# Mutating a minibinder against a Rhodococcus DUF2716 domain-containing protein

The target was a DUF2716 domain-containing protein from Rhodococcus, or possibly one domain of it.

Target sequence: MTTKLTMDFGAALPIGWTELDRTAETERWSEFTSKFGFRPGTEPESWPAIAEPAPSMTFDLDAHAVRTTASWSARADAINAEALRCFVTEFSADPTFVVLDWQHPCYSFDAEAHAEAAENAEWRVPVHPNGDYYIFARDGFTEGTFGHPWERTLCVFGPRMVATLGRTLATWLPTIRVDGKQVSSRRM

Starting binder sequence: MKKIDYVKASELLLEQGPGYLSDDNKIELKKAIKNYKKGKISSERFIFIFEIALFSVKRFAKSVTIE

Backbone model:
Amino acid sequence: MTTKLTMDFGAALPIGWTELDRTAETERWSEFTSKFGFRPGTEPESWPAIAEPAPSMTFDLDAHAVRTTASWSARADAINAEALRCFVTEFSADPTFVVLDWQHPCYSFDAEAHAEAAENAEWRVPVHPNGDYYIFARDGFTEGTFGHPWERTLCVFGPRMVATLGRTLATWLPTIRVDGKQVSSRRM
Amino acid sequence: MKKIDYVKASELLLEQGPGYLSDDNKIELKKAIKNYKKGKISSERFIFIFEIALFSVKRFAKSVTIE
């Protein structure tokens, strides 16, 4: 029995994605860590890895018995698409985000360019966490998302993001925290 | 229909991907292999954990083949 895995690395960056240089990456991680108290860890005692700001809403991505890769992918696609819609709609004058990917390159993300390039609309970093911490944020980290891959949660933060993306996700998923404070995980 | 040995596939992912899997992802995938071999998690749960780790890496690849 000889299972093989072959990967051809070196995928080009999708349209809308520009890699941060080392200095910018370091500065943006330092800013995020300072403002959010980021402490990564896989054990439940370390969750949610940040001091969730106000306003924020944090959603349970593991609710509703997601049992297959297809079901997980469909939900990830729906969340990524709704996040993109909100990014473009709410920040249309300058739809640029800092994207932090834990222990990987980080990016400046032009959400409008990404959305307009539908044939090439691969996410270099998705909003939905798939095994790593992913942060999408406006300058100053005042609006954005924090994906926690081990808790399997998505934190939406900032008044504009909470009022749009947060409102939509509240109809799709259980809300487990508001402004960093635990609420009932059951919504039905 | 070819049967995939997901323990072997996971070991290969850990080997091929230095710098593409985060340290936390490596820890979780290694833990999943161990727990699966001990019967602590189902094959379905193990395959799911493998697929999540694979999705984290494949975004850097032009192509991925498992056979």

All structures and outcomes described here came from computation, and none from laboratory measurement.

(1) The first step, D24Q, left computed binding about the same. In the binder's second helix, D24 had rested against target T42 and W150. The longer, uncharged glutamine kept both contacts, reached target G41 and formed a hydrogen bond with target W102. These additions brought no evident benefit, and the starting design remained the baseline.

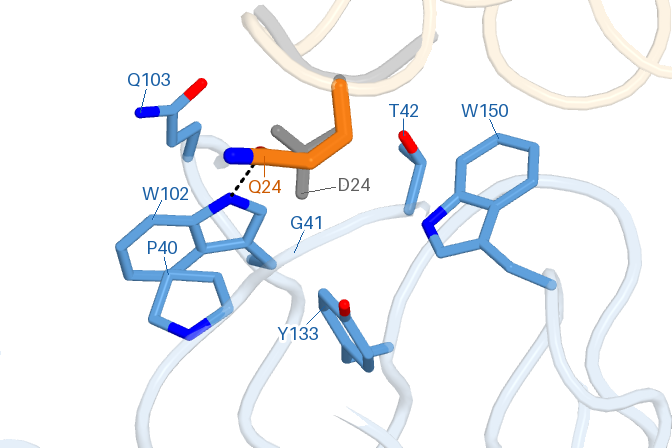
D24Q, with the old side chain in gray, the new one in orange, and target P40, G41, T42, W102, Q103, Y133 and W150 in blue. These views use one predicted model apiece and draw its polar contacts as dashes; a bond that most other predictions lack is treated as absent in the text.

(2) F60L also made little difference to computed binding and was not kept. At the end of the binder's third helix, F60 had lain against target H104 and R124 while its backbone hydrogen-bonded to target G10 and A11. Leucine retained only the H104 contact. New hydrogen bonds from binder D24 to target G41 and Y133 may have offset the losses.

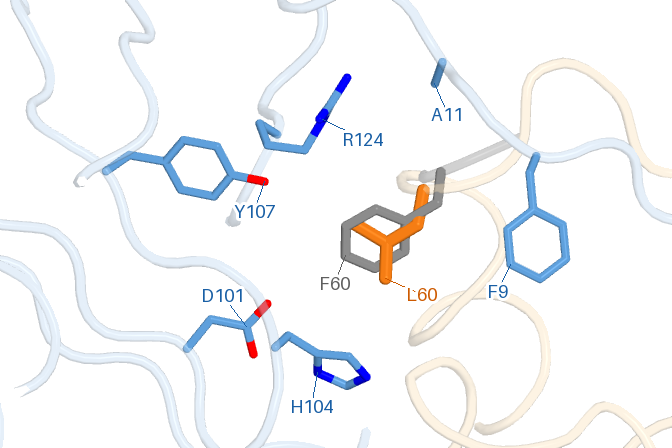
F60L among target F9, A11, D101, H104, Y107 and R124.

(3) With I66V, computed binding held steady, as did the baseline. I66, in the binder's terminal strand, had packed against target L5, whereas the shorter valine only grazed target K4 and L5. Both side chains are β-branched and suit a strand, so backbone pairing plausibly mattered more here than the extra carbon.

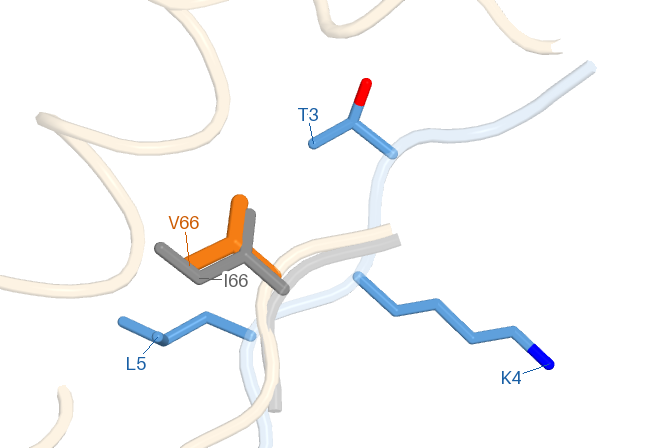
I66V beside target T3, K4 and L5.

(4) I52L/V57A raised computed binding and became the new baseline. Both positions lay in the binder's third helix. L52 met target W72 and N130, as isoleucine had, while A57 gave up most of valine's contact with target M7 and F9. Replacing two β-branched residues with better helix formers may have helped this helix settle against the target, although the step could not apportion credit between them.

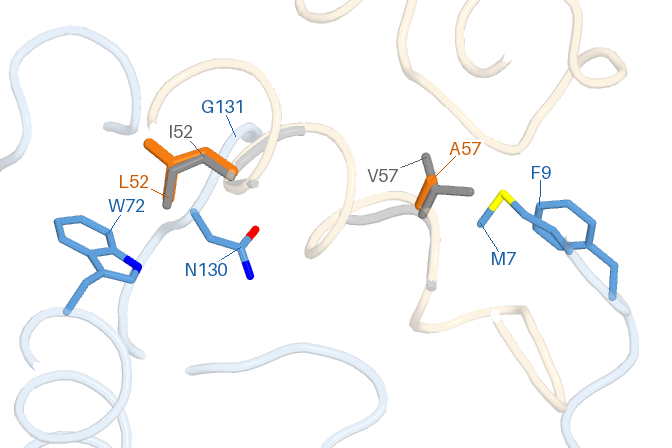
I52L/V57A with target M7, F9, W72, N130 and G131.

(5) On introducing D24L/F60Y, computed binding went down, and the pair was dropped. Binder L24 exchanged hydrogen bonds to target W102 and Q103 for broader packing across target P40, G41, T42, Y133 and W150. Binder Y60 kept its backbone bonds and touched target P105 in place of F9. Next to it, binder R59 lost its salt bridge to target D132. That loss may have contributed, but this step alone could not assign blame to either mutation.

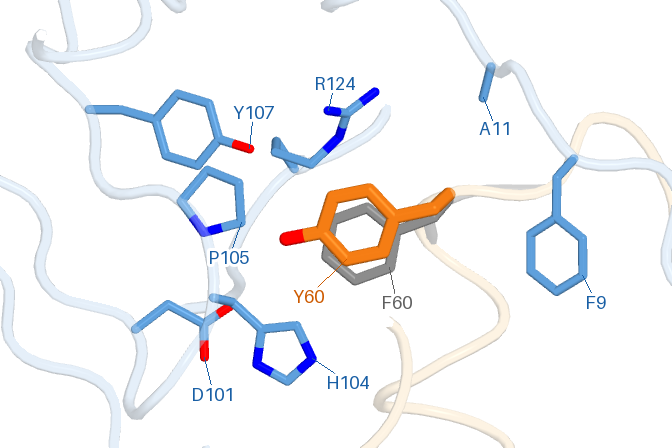
The F60Y mutation of this pair, with target F9, A11, D101, H104, P105, Y107 and R124.

(6) F60Y alone produced no appreciable shift in computed binding and was not adopted. The tyrosine preserved the backbone bonds to target G10 and A11 and the packing against target H104 and R124. The salt bridge between binder R59 and target D132 disappeared again, so its loss was unlikely to be the whole explanation for step 5.

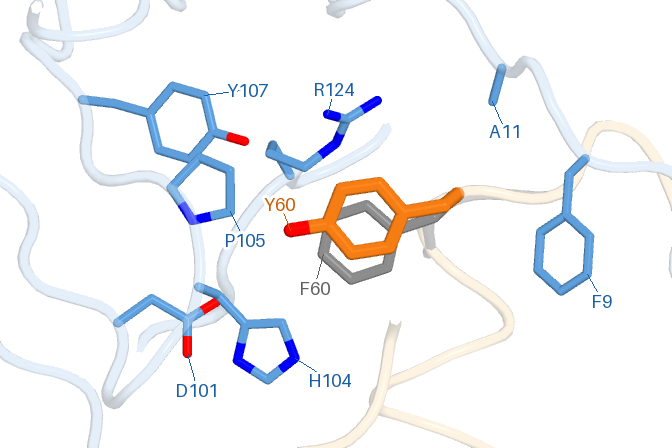
F60Y near target F9, A11, D101, H104, P105, Y107 and R124.

(7) After E28K, computed binding was essentially unchanged. In the binder's second helix, E28 had contacted target T42 and W150 while sitting close to the like charge of target E43. Lysine stayed in touch with the first two and formed a salt bridge with E43. The better charge match did not displace the baseline, perhaps because water weakens such interactions at a protein surface.

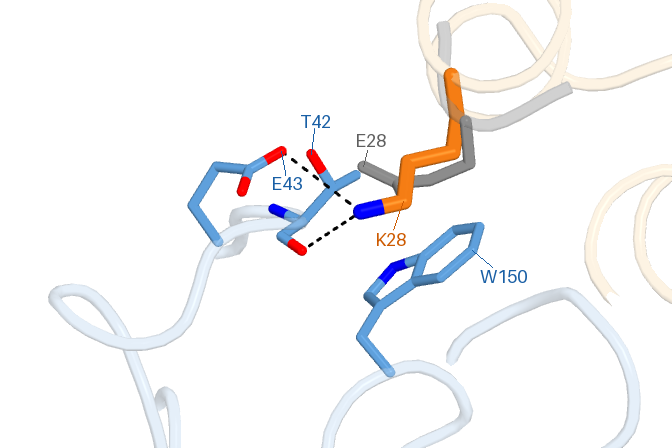
E28K alongside target T42, E43 and W150.

(8) Q16V/A61Y lowered computed binding and was discarded. In the binder's first helix, valine touched target M7 as glutamine had. In the loop before the binder's strand, tyrosine extended alanine's contact with target F9 to M7 and D8. The contacts gave no clear reason for the decline. Valine's inability to form side-chain hydrogen bonds and crowding by the tyrosine ring were both possible causes.

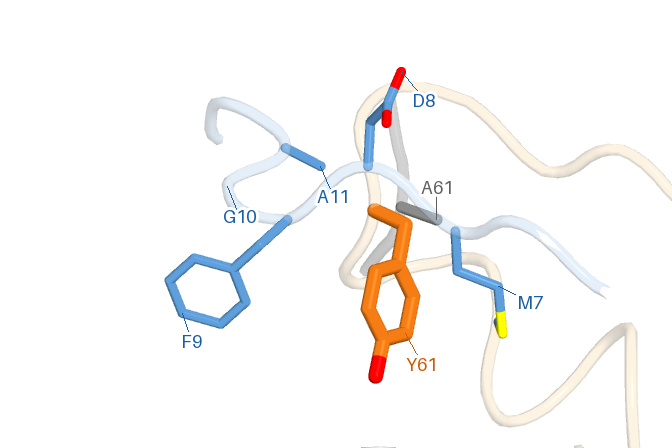
A61Y with target M7, D8, F9, G10 and A11.

(9) When D24L was made alone, computed binding went up, and the mutation joined I52L/V57A in the baseline. Leucine replaced aspartate's hydrogen bond to target W102 with nonpolar packing, keeping the contact with target T42 and the backbone bond to target Q103. Binder F48 and I49 also came against target W150. A hydrophobic side chain probably suited this tryptophan-lined surface because it avoided the cost of partly burying a charge. The design in step 5 differed from this one only by F60Y, which implied that tyrosine was tolerated alongside D24 but harmful alongside L24.

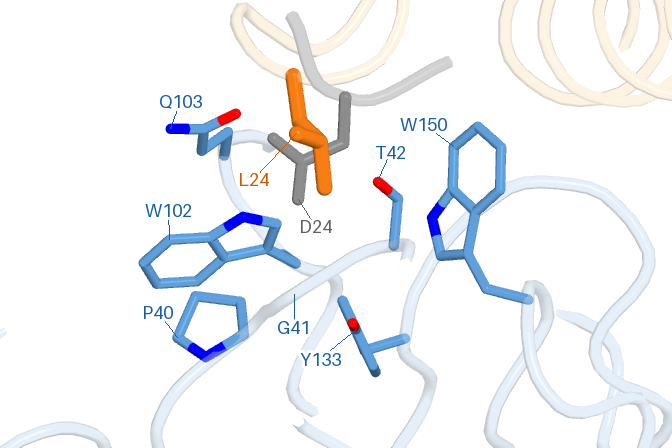
D24L among target P40, G41, T42, W102, Q103, Y133 and W150.

(10) K8E/G17A kept computed binding roughly level and was not carried forward. In the binder's first helix, E8 stayed against target T3 and added a hydrogen bond to its backbone. In the following loop, A17 rested on target F9, which glycine had scarcely reached. Losses elsewhere, including the hydrogen bond from binder N25 to target D132, may have cancelled these gains.

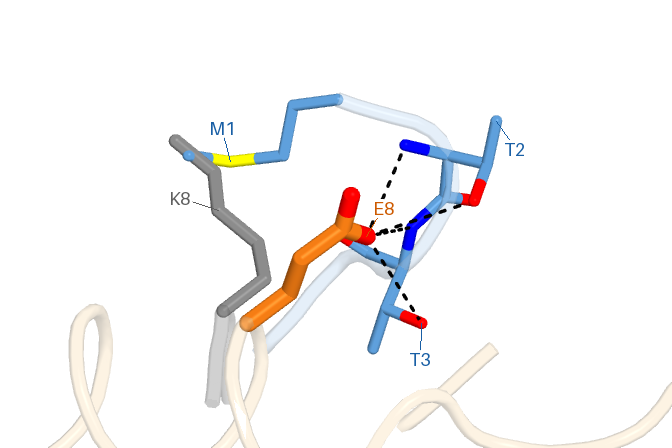
K8E beside target M1, T2 and T3.

(11) A57Y/F60Y sent computed binding sharply down, so the baseline stood. Binder Y57 pressed against target M7 and F9, which alanine had only brushed, and binder Y60 lacked phenylalanine's contact with target H104. The hydrogen bond from binder Q16 to the backbone of target M7 also vanished. A bulky ring at position 57 may have wedged the surfaces apart, but F60Y was already suspect in designs containing L24.

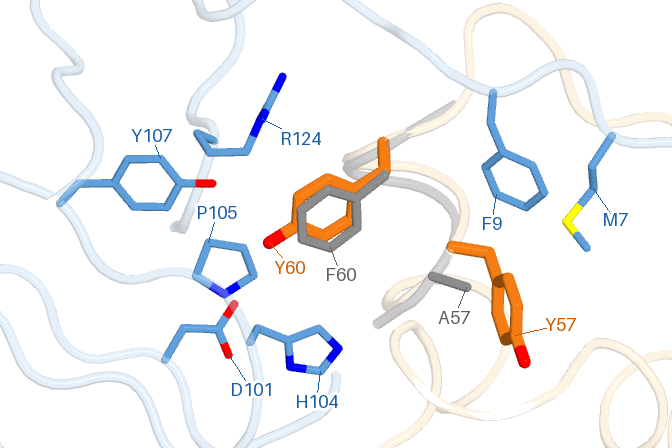
A57Y/F60Y with target M7, F9, D101, H104, P105, Y107 and R124.

(12) With K8E/F60Y, computed binding fell steeply, and neither mutation was retained. Binder E8 gained a hydrogen bond to target T3, but position 60 lost its backbone bonds to target G10 and A11 and its contact with R124, lying against target H104 and P105. Binder D5 and Q16 also lost hydrogen bonds to the target's N-terminal segment. Because K8E had been tolerated in step 10, tyrosine was the likelier cause, though a joint effect remained possible.

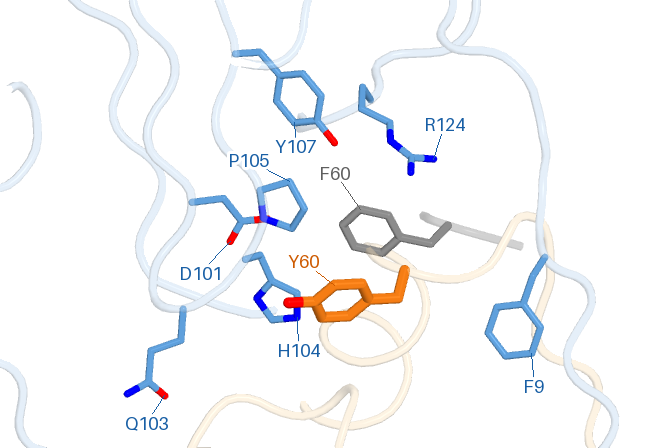
F60Y amid target F9, D101, Q103, H104, P105, Y107 and R124.

(13) L52I, which restored the starting residue, brought a large drop in computed binding, and leucine stayed. In this baseline L52 sat against target G131, P149 and W150, and isoleucine touched the same residues, so the contact partners did not explain the result. Branching closer to the backbone may have fitted this surface, or the binder's helix, less well. The single mutation showed that leucine mattered in this background, without settling what V57A had contributed in step 4.

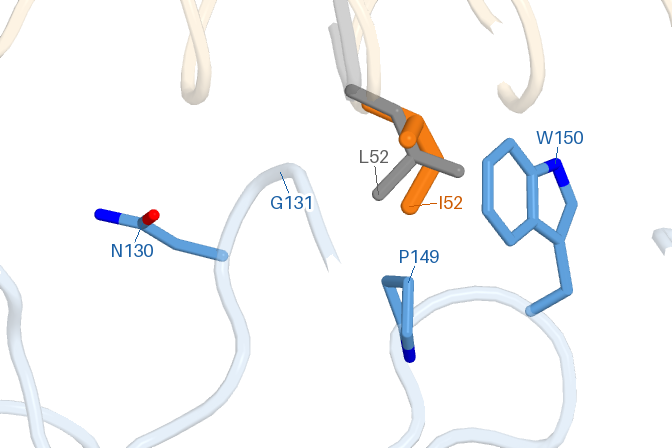
L52I against target N130, G131, P149 and W150.

(14) K8E/S63N left computed binding near that of the baseline, which was kept. Binder E8 again hydrogen-bonded to the backbone of target T3. In the binder's strand, N63 paired with target D8 through main-chain atoms just as serine had, which probably explained why a different polar side chain was tolerated.

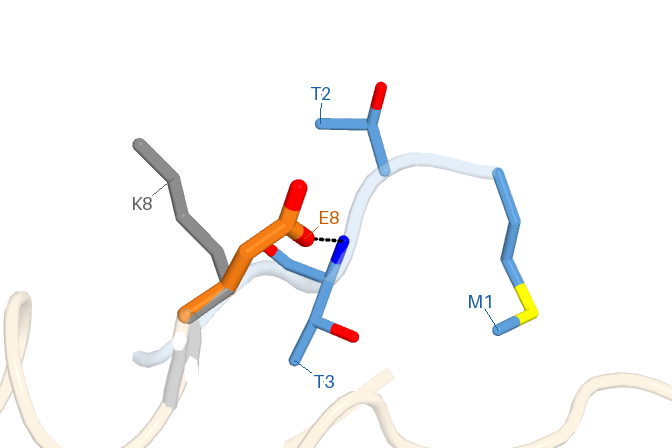
The K8E mutation of this pair, near target M1, T2 and T3.

(15) Following L13M/E28R, computed binding went far down, and the pair was rejected. In the binder's first helix, methionine kept leucine's contacts with target L5 and M7. Binder R28 remained on target W150 but no longer met T42. Hydrogen bonds from binder Q16 to target M7 and from the backbone of binder L24 to target Q103 were also lost. The longer side chains may have disturbed the fit, but their effects could not be separated. Positive charge alone seemed an unlikely cause, since E28K had been tolerated earlier.

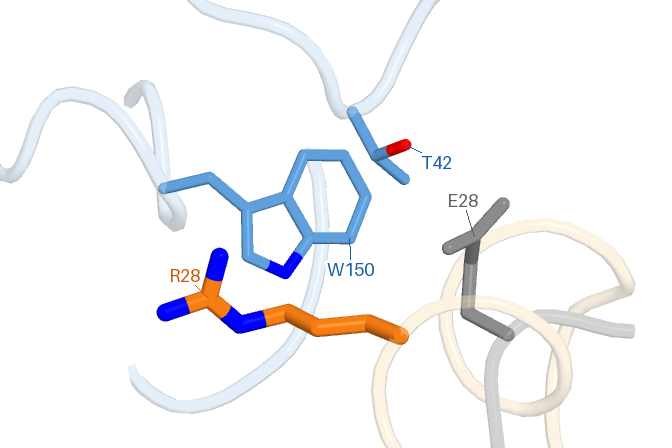
E28R next to target T42 and W150.

The best design overall was that of step 9, which carried D24L/I52L/V57A. Its computed binding was far above that of the starting design, and its interface was predicted with confidence.

Final binder sequence: MKKIDYVKASELLLEQGPGYLSDLNKIELKKAIKNYKKGKISSERFIFIFELALFSAKRFAKSVTIE

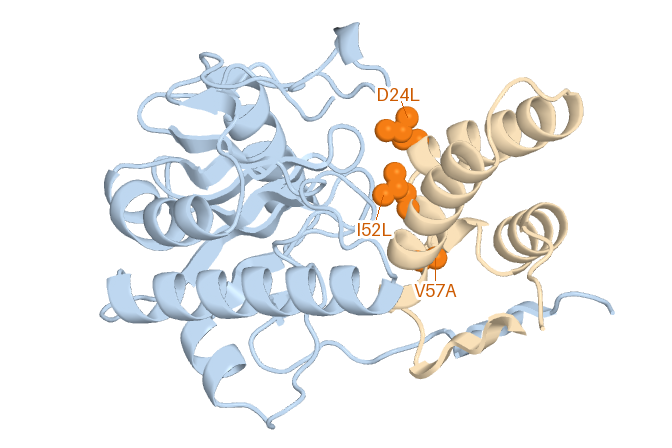
The whole final complex, with the target in pale blue, the binder in pale orange and the D24L/I52L/V57A side chains as orange spheres.

Taken together, the predictions favored a binder that paired a strand with the target's N-terminal segment and laid helices across the neighboring loops. Binder K62, S63, T65 and E67 made backbone bonds with target K4, T6 and D8, while binder L12, L13, Y20, V64 and I66 covered the hydrophobic target residues L5, M7 and F9. At the polar center, binder S22, N25 and S56 hydrogen-bonded to target D132, and binder R59 formed salt bridges with target D101 and D132. Most of these binder positions were never mutated, so their importance was inferred from the modelled structure.

The clearest predicted preferences in the binder were for leucine at 24, against target T42 and W102, and leucine at 52, against target G131, P149 and W150. With L24 present, phenylalanine was favored over tyrosine at 60, against target H104 and R124. Alanine at 57 belonged to the best design but was never tested alone. The predictions argued against isoleucine at 52 and against combining L24 with Y60. They argued less certainly against tyrosine at 57 or 61 and against Q16V, L13M and E28R, each of which was tried only in a pair. Extra polar contacts from binder positions 8 and 28 brought no gain in computed binding.